# Substitutions in a nanobody directed at an SRCR domain

## The starting design

The starting design is a 113-residue nanobody (VHH) modelled against an SRCR domain-containing protein from Deuterostomia. All structures and outcomes described here come from computational prediction and assessment of the interface, not from measurement.

Target: MHRLKKVRLVNGVQPGEGRLEIYHAGQWGTICDDGWDVNDVSVACRQLGYRNGGTPSVSSGFGFGSGTIWLDNVDCVGTETRIEHCPSQAWGDHNCGHDEDAGVYCYVPFD

Starting nanobody: DVQLQASGGGSVQAGGSLRLSCVASQNLDIFYEVGWYRQVPGSQRERVALIKGGRIKYAGSVEGRFTISRDNAKNSIYLQMNNLKPEDSAVYYCRATNLYSYWGQGTQVTVSS

Co-folded model of the target and the binder:
Amino acid sequence: MHRLKKVRLVNGVQPGEGRLEIYHAGQWGTICDDGWDVNDVSVACRQLGYRNGGTPSVSSGFGFGSGTIWLDNVDCVGTETRIEHCPSQAWGDHNCGHDEDAGVYCYVPFD
Amino acid sequence: DVQLQASGGGSVQAGGSLRLSCVASQNLDIFYEVGWYRQVPGSQRERVALIKGGRIKYAGSVEGRFTISRDNAKNSIYLQMNNLKPEDSAVYYCRATNLYSYWGQGTQVTVSS
Repeated sequence: MHRLKKVRLVNGVQPGEGRLEIYHAGQWGTICDDGWDVNDVSVACRQLGYRNGGTPSVSSGFGFGSGTIWLDNVDCVGTETRIEHCPSQAWGDHNCGHDEDAGVYCYVPFD
Repeated sequence: DVQLQASGGGSVQAGGSLRLSCVASQNLDIFYEVGWYRQVPGSQRERVALIKGGRIKYAGSVEGRFTISRDNAKNSIYLQMNNLKPEDSAVYYCRATNLYSYWGQGTQVTVSS
């Protein structure tokens, strides 16, 4: 049984890091780094399957995405299960460029 | 330890002006983003204005009427609000972000018709 995460990491050097992209309306898109903090990252990392949180990457530290910027001003409290359930601007409503793409460094435990 | 102290709210007639101030307990250069948010009861906080990496951004509803600025020597962030409208009435919060987000205690702005 497969689970649709609706999120992915792009351009990471190792597992658990990369530009965060979200699937919506048939397209992968990016998240603007306005207000991007550890609470948002905790939710995103958990949604990706990393249970220990992480730290934010900002200013397109994992490279510029392309296409639609889906979310802006994501303001999770940290207990949400999915990033799209956190408060934010409406889908596609932003004042950003791809030099502001958000990413994550999720903590990856030793197995 | 980071603390933010917001002030400058008050009551004003539509078309009037107010200037909000927010004093940080730390040098502003430790933050990648500083800004102002607002909230009416029963609604989500909404972004008003940000300074991020030297770039300034505004919500569309306030662009042209509000001006955000900072004074690093005074560890202060300002919001000049001109041509105020009743729909600008809210509690205004300053925010500063590095790894964590830090919020001021809010200052009430009330704009009457």

Residues are numbered sequentially along each chain, without an antibody numbering scheme.

The nanobody sits on a group of acidic loops. From CDR2, Lys52, Arg55 and Lys57 form salt bridges among the target's Asp33, Asp34, Asp99 and Glu100, while framework Arg47 pairs with the target's Asp34 and Asp72. CDR3 covers an adjoining patch, where Arg95 and Ser101 meet target aspartates and Leu99 and Tyr100 lie against the target's Pro56 and Val38, respectively. CDR1 contributes Tyr32 and Glu33.

Each candidate is compared with its parent, the best design up to that point.

## R95E

The R95E substitution sharply reduces predicted affinity for the target. In the parent, this CDR3 arginine forms salt bridges with the target's Asp37 and Asp75, and both rests on Gly35 and hydrogen-bonds to its backbone. The candidate cannot be placed reliably. Glutamate would put a negative charge between two carboxylates, probably turning attraction into repulsion. The starting design remains the parent.

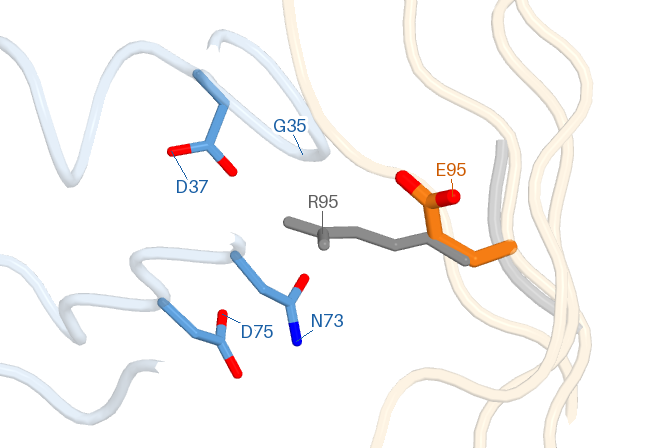
R95E laid onto the parent's pose near target Gly35, Asp37 and Asp75, with the old side chain gray, the new one orange and target residues blue. Each close-up shows one of several predicted models, with close polar atoms joined by dashes; the description keeps to bonds found in a majority of the models.

## K57R

K57R merits a look because it impairs predicted binding. Like the lysine, arginine at this CDR2 position pairs with the target's Asp34 and Glu100 and lies against Asn95, and it adds a hydrogen bond to the Asn95 backbone. Elsewhere, binder Tyr37 stops packing against target Asn73. These small changes do not clearly account for the decline, but they show that conserving charge is no guarantee. Lys57 stays.

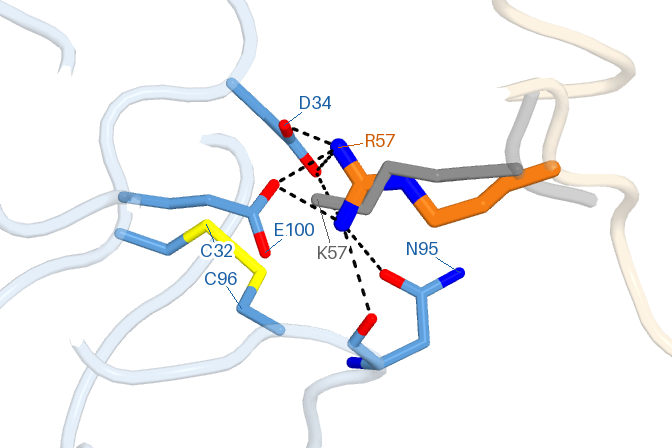
K57R with target Asp34, Asn95 and Glu100.

## Y32F/L50F

Carrying Y32F/L50F, the binder is predicted to interact more weakly with the target than the parent does. Binder Tyr32 had hydrogen-bonded to the backbone of target Trp36 and touched Val58, while Leu50 in CDR2 lay against target Asp34. The pair removes a hydroxyl at one site and adds an aromatic ring beside a carboxylate at the other. No dependable pose emerges, and this candidate alone cannot apportion the loss. It is set aside.

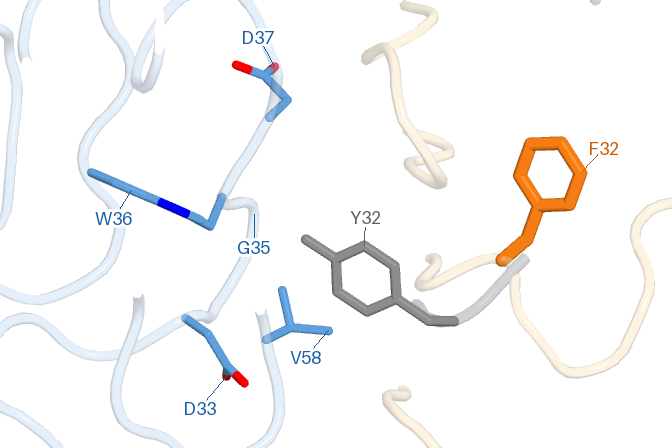
The Y32F substitution with target Gly35, Trp36 and Val58.

## S101I

The S101I substitution lowers predicted affinity. Ser101, in CDR3, hydrogen-bonds to the target's Asp37. Isoleucine has no hydroxyl and would bring a branched hydrocarbon up to that charged group. With the candidate's placement uncertain, either the missing bond or the added bulk could be responsible. Serine is retained.

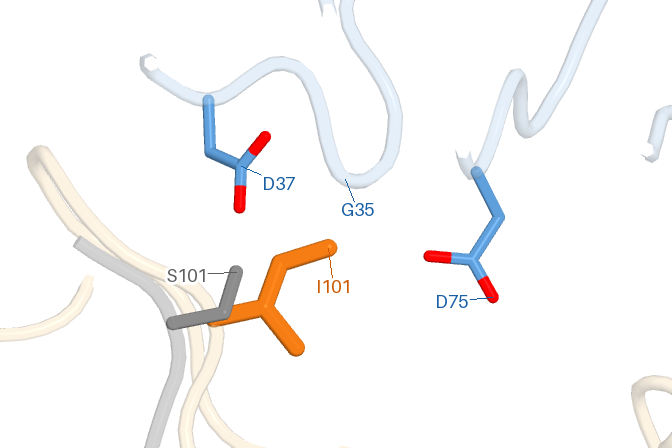
S101I with target Gly35, Asp37 and Asp75.

## E33K

E33K is instructive because it severely impairs predicted binding. The parent's Glu33, in CDR1, packs against target Asp34 despite their like charges and hydrogen-bonds to the Gly35 backbone. Simple electrostatics would favor lysine here, yet the candidate has no well-defined pose. The parent's contacts offer no clear explanation, and the substitution is dropped.

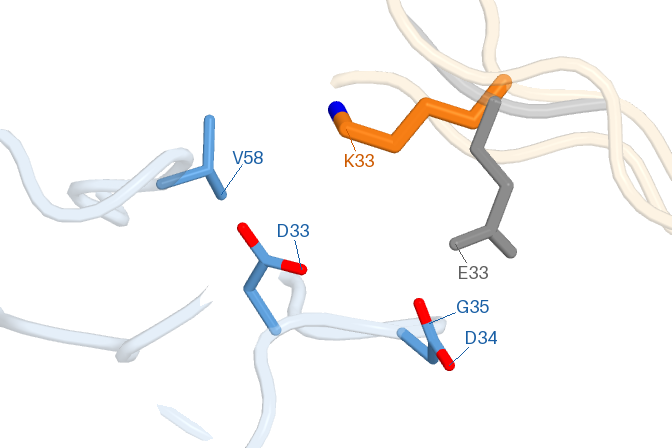
E33K with target Asp33, Asp34 and Gly35.

## E33H

With E33H, the binder forms an interaction whose predicted strength roughly matches the parent's. Histidine keeps the packing on target Asp34 and the hydrogen bond to the Gly35 backbone, and it also rests on Gly35. The like-charge pairing disappears, as does the packing of binder Tyr37 on target Asn73. Position 33 apparently does not need a negative charge, though removing it brings no net gain. Glu33 stays.

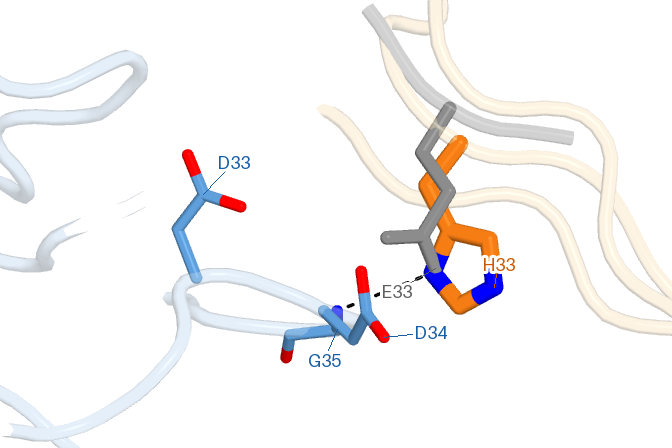
E33H with target Asp33, Asp34 and Gly35.

## R55E

The R55E substitution reduces predicted affinity. Arg55 in CDR2 bridges the target's adjacent Asp99 and Glu100. A glutamate can make neither salt bridge and would be expected to repel both residues, although the model is too uncertain to show where it lies. The parent is unchanged.

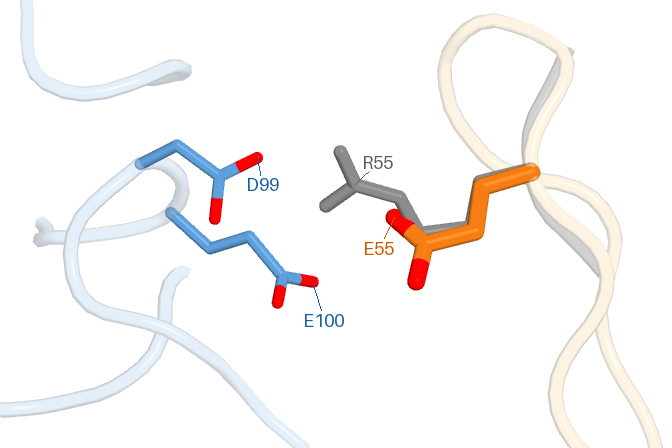
R55E with target Asp99 and Glu100.

## S101G

S101G deserves attention because it weakens predicted binding. Glycine removes the side chain that hydrogen-bonds to target Asp37, and the complex is no longer modelled with confidence. Since a smaller and a larger replacement both fare worse, the lost hydroxyl is the likely common cause, though glycine may also loosen the loop. Ser101 is kept.

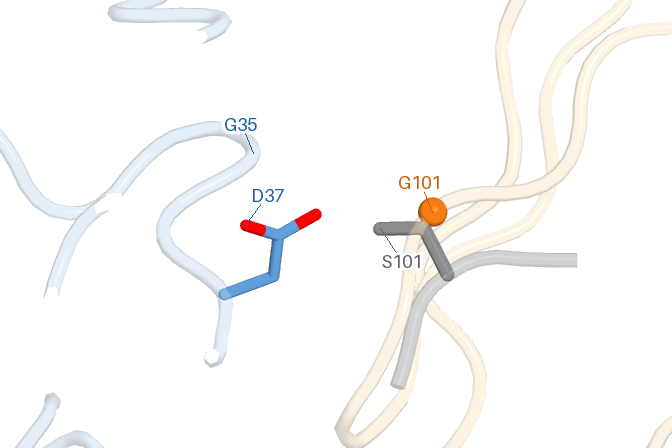
S101G with target Gly35 and Asp37.

## K52H

Carrying K52H, the binder is expected to hold the target far more weakly than the parent does. Lys52 in CDR2 forms salt bridges with three target carboxylates, Asp33, Asp34 and Glu100. Histidine is shorter and mostly uncharged at neutral pH, so it probably cannot satisfy this cluster. The candidate finds no reliable pose and is not carried forward.

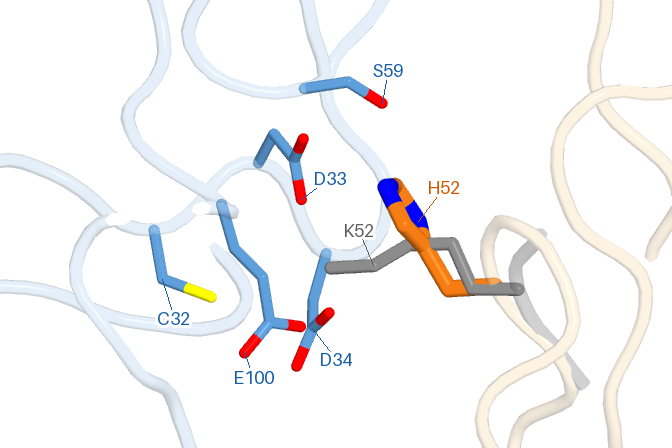
K52H laid onto the parent's pose near target Asp33, Asp34 and Glu100.

## Y32F

The Y32F substitution enhances predicted affinity. Phenylalanine gives up the tyrosine's hydrogen bond to the backbone of target Trp36 and its packing on Val58, making no consistent target contact. In the framework, binder Gln44 gains a hydrogen bond to the backbone of target Ser88, while Tyr37 loses its packing on target Asn73. A slight resettling of the nanobody may be involved, since the local contacts do not explain the gain. The result also points to L50F as the liability in Y32F/L50F. This candidate becomes the parent.

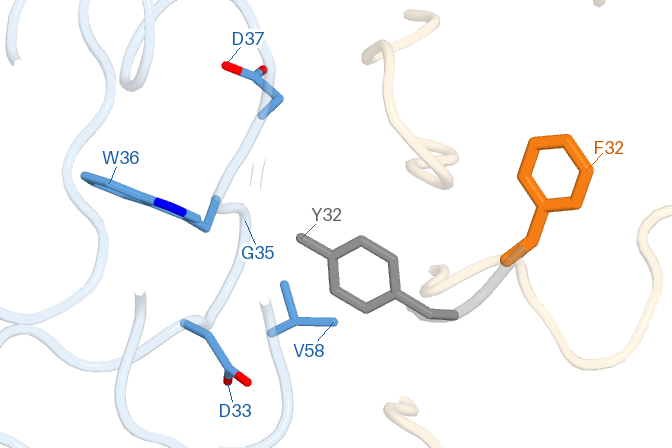
Y32F with target Gly35, Trp36 and Val58.

## E33R/R55Y

E33R/R55Y is worth examining because it greatly impairs predicted binding. One substitution replaces the glutamate lying against target Asp34 and Gly35 with a long cation. The other removes the charge that pairs with target Asp99 and Glu100. The pose is unresolved, and either change or both could be at fault. Neither is adopted.

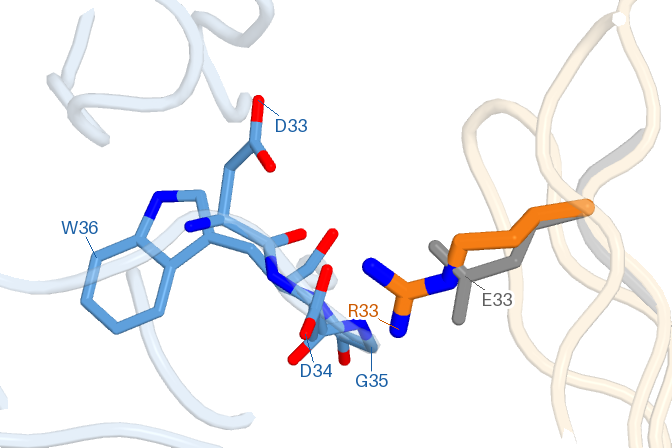
The E33R substitution laid onto the parent's pose near target Asp33, Asp34, Gly35 and Trp36.

## L50Y/K52V

With L50Y/K52V, the modelled interaction is much weaker than the parent's. Tyrosine puts a large ring where Leu50 meets target Asp34, and valine cannot reproduce the salt bridges from Lys52 to target Asp33, Asp34 and Glu100. No trustworthy pose is obtained. The loss fits the earlier candidates altered at these positions, but the two effects cannot be separated. The Y32F parent stands.

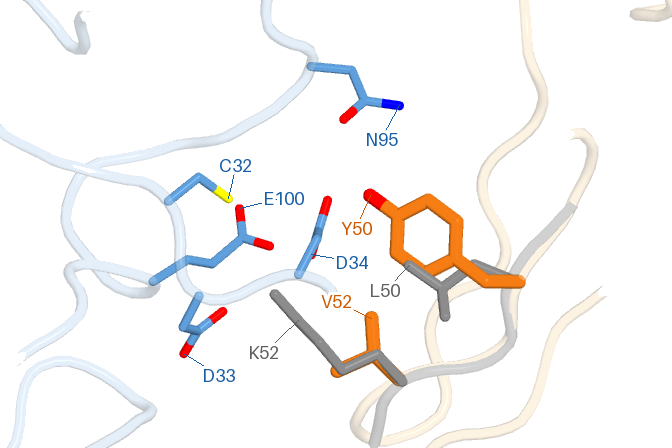
L50Y/K52V laid onto the parent's pose near target Asp33, Asp34 and Glu100.

## R95Y/S101V

The R95Y/S101V substitutions greatly reduce predicted affinity. In this parent, Arg95 contacts target Gly35 and forms a salt bridge with Asp37, which also accepts the hydrogen bond from Ser101. The candidate's position is uncertain, but removing both side-chain partners of one aspartate is a plausible cause. The pair is discarded.

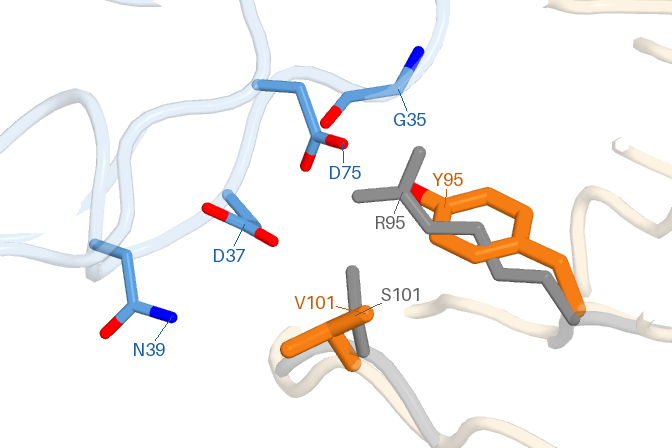
R95Y/S101V laid onto the parent's pose near target Gly35, Asp37 and Asp75.

## R55H

R55H is informative because it markedly impairs predicted binding. The arginine's salt bridges to target Asp99 and Glu100 are unlikely to survive with a short, largely neutral histidine, and no convincing pose is found. Together with R55E, this suggests that the position needs a positive charge with enough reach. Arg55 remains.

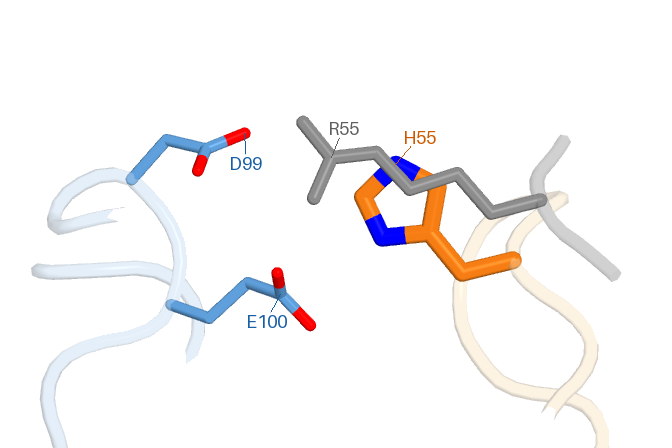
R55H with target Asp99 and Glu100.

## E33R

Carrying E33R alone, the binder forms a far weaker predicted interaction than the parent. Arginine exchanges the glutamate's contacts with target Asp34 and Gly35 for hydrogen bonds to the backbones of Asp33 and Trp36, without forming a salt bridge. Binder Thr97 gains packing on target Gly35, and Lys57 loses its packing on target Asp34. Since histidine is tolerated while lysine and arginine are not, a long cation may fit poorly beside an already basic CDR2. Glu33 is retained.

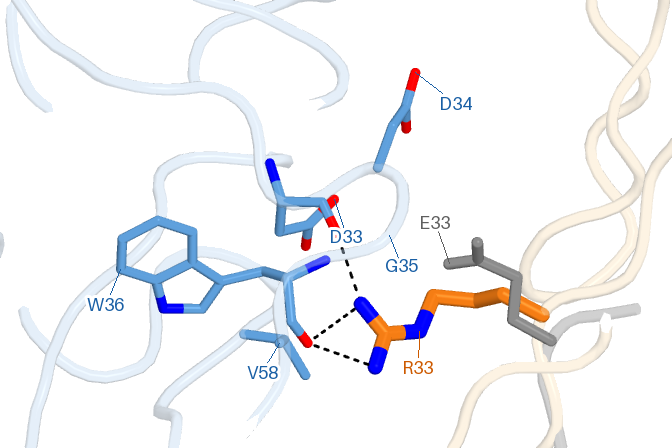
E33R with target Asp33, Asp34, Gly35 and Trp36.

## L50N

The L50N substitution raises predicted affinity. Where leucine only lay against target Asp34, asparagine hydrogen-bonds to it. A compact amide plausibly suits this carboxylate better than leucine or the aromatic rings tried earlier.

The neighbors adjust as well. Binder Arg47 gives up its salt bridge with target Asp34 and gains one with Asp93, along with a hydrogen bond to Gln89 and packing on His94. Binder Lys57 no longer packs on Asp34. The gain may owe something to this rearrangement, and Y32F/L50N becomes the parent.

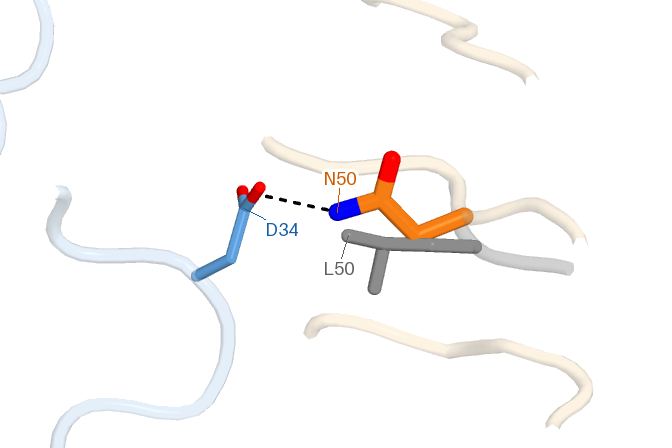
L50N with target Asp34.

## R95K/N98S

R95K/N98S repays a look because it improves predicted binding. In this parent, Arg95 pairs with target Asp75 and contacts Gly35. Lysine keeps the salt bridge and lets go of Gly35. Nearby in CDR3, Asn98 has no persistent target contact, and serine only grazes target Trp36 and Asp37. The positive charge at position 95 is preserved, but the contacts do not reveal why the pair does better. Both substitutions pass into the new parent.

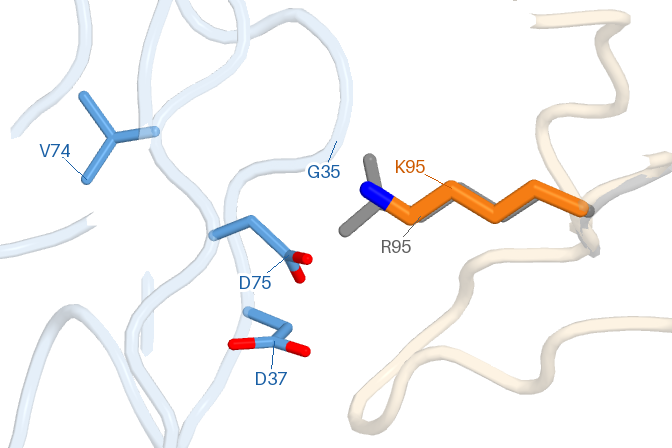
The R95K substitution with target Gly35, Asp37 and Asp75.

## S98N

With S98N, the binder's predicted interaction is about as strong as the parent's. The restored asparagine just brushes target Trp36, much as serine brushes Trp36 and Asp37. Because this reversion leaves Lys95 in place, it suggests that R95K supplies most of the preceding gain. Ser98 is kept.

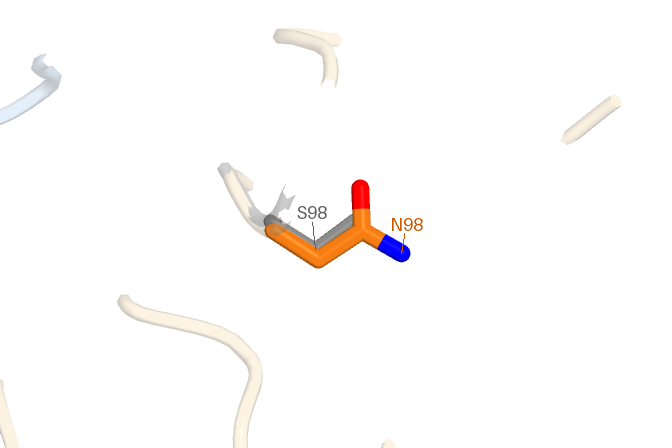
Close-up of S98N, with no target residue near enough to be drawn.

## The final design

The best design carries Y32F/L50N/R95K/N98S. Its interface is modelled with confidence, and its predicted binding is far better than that of the starting design.

Final nanobody: DVQLQASGGGSVQAGGSLRLSCVASQNLDIFFEVGWYRQVPGSQRERVANIKGGRIKYAGSVEGRFTISRDNAKNSIYLQMNNLKPEDSAVYYCKATSLYSYWGQGTQVTVSS

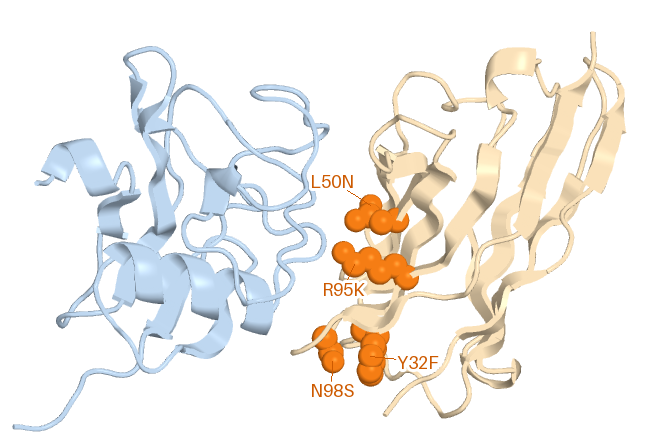
The whole final complex, with the target pale blue, the binder pale orange and side chains that differ from the start as orange spheres.

## What the target asks of a binder

The predictions favor positive charges placed precisely on the target's acidic loops. Binder Lys52 serves target Asp33, Asp34 and Glu100, Arg55 serves Asp99 and Glu100, and Lys57 serves Asp34 and Glu100. Binder position 95 pairs with target Asp75. The choice of cation matters, with lysine preferred to arginine at 57 and apparently at 95.

Small hydrogen-bonding side chains are favored next to the aspartates: Asn50 for target Asp34 and Ser101 for target Asp37. Phenylalanine is preferred to tyrosine at binder position 32, and position 98 accepts serine or asparagine. Binder Arg47 contacts target Asp72, Gln89 and Asp93 through Asn95, while Leu99 and Tyr100 cover target Val38, although none of these three binder residues was varied.

The predictions disfavor neutralizing or reversing the charges at binder positions 52, 55 and 95, removing the hydroxyl at 101, and probably placing an aromatic ring at 50. They also disfavor lysine or arginine at 33, where glutamate or histidine serves better. Even on this acidic surface, an added positive charge can weaken predicted binding.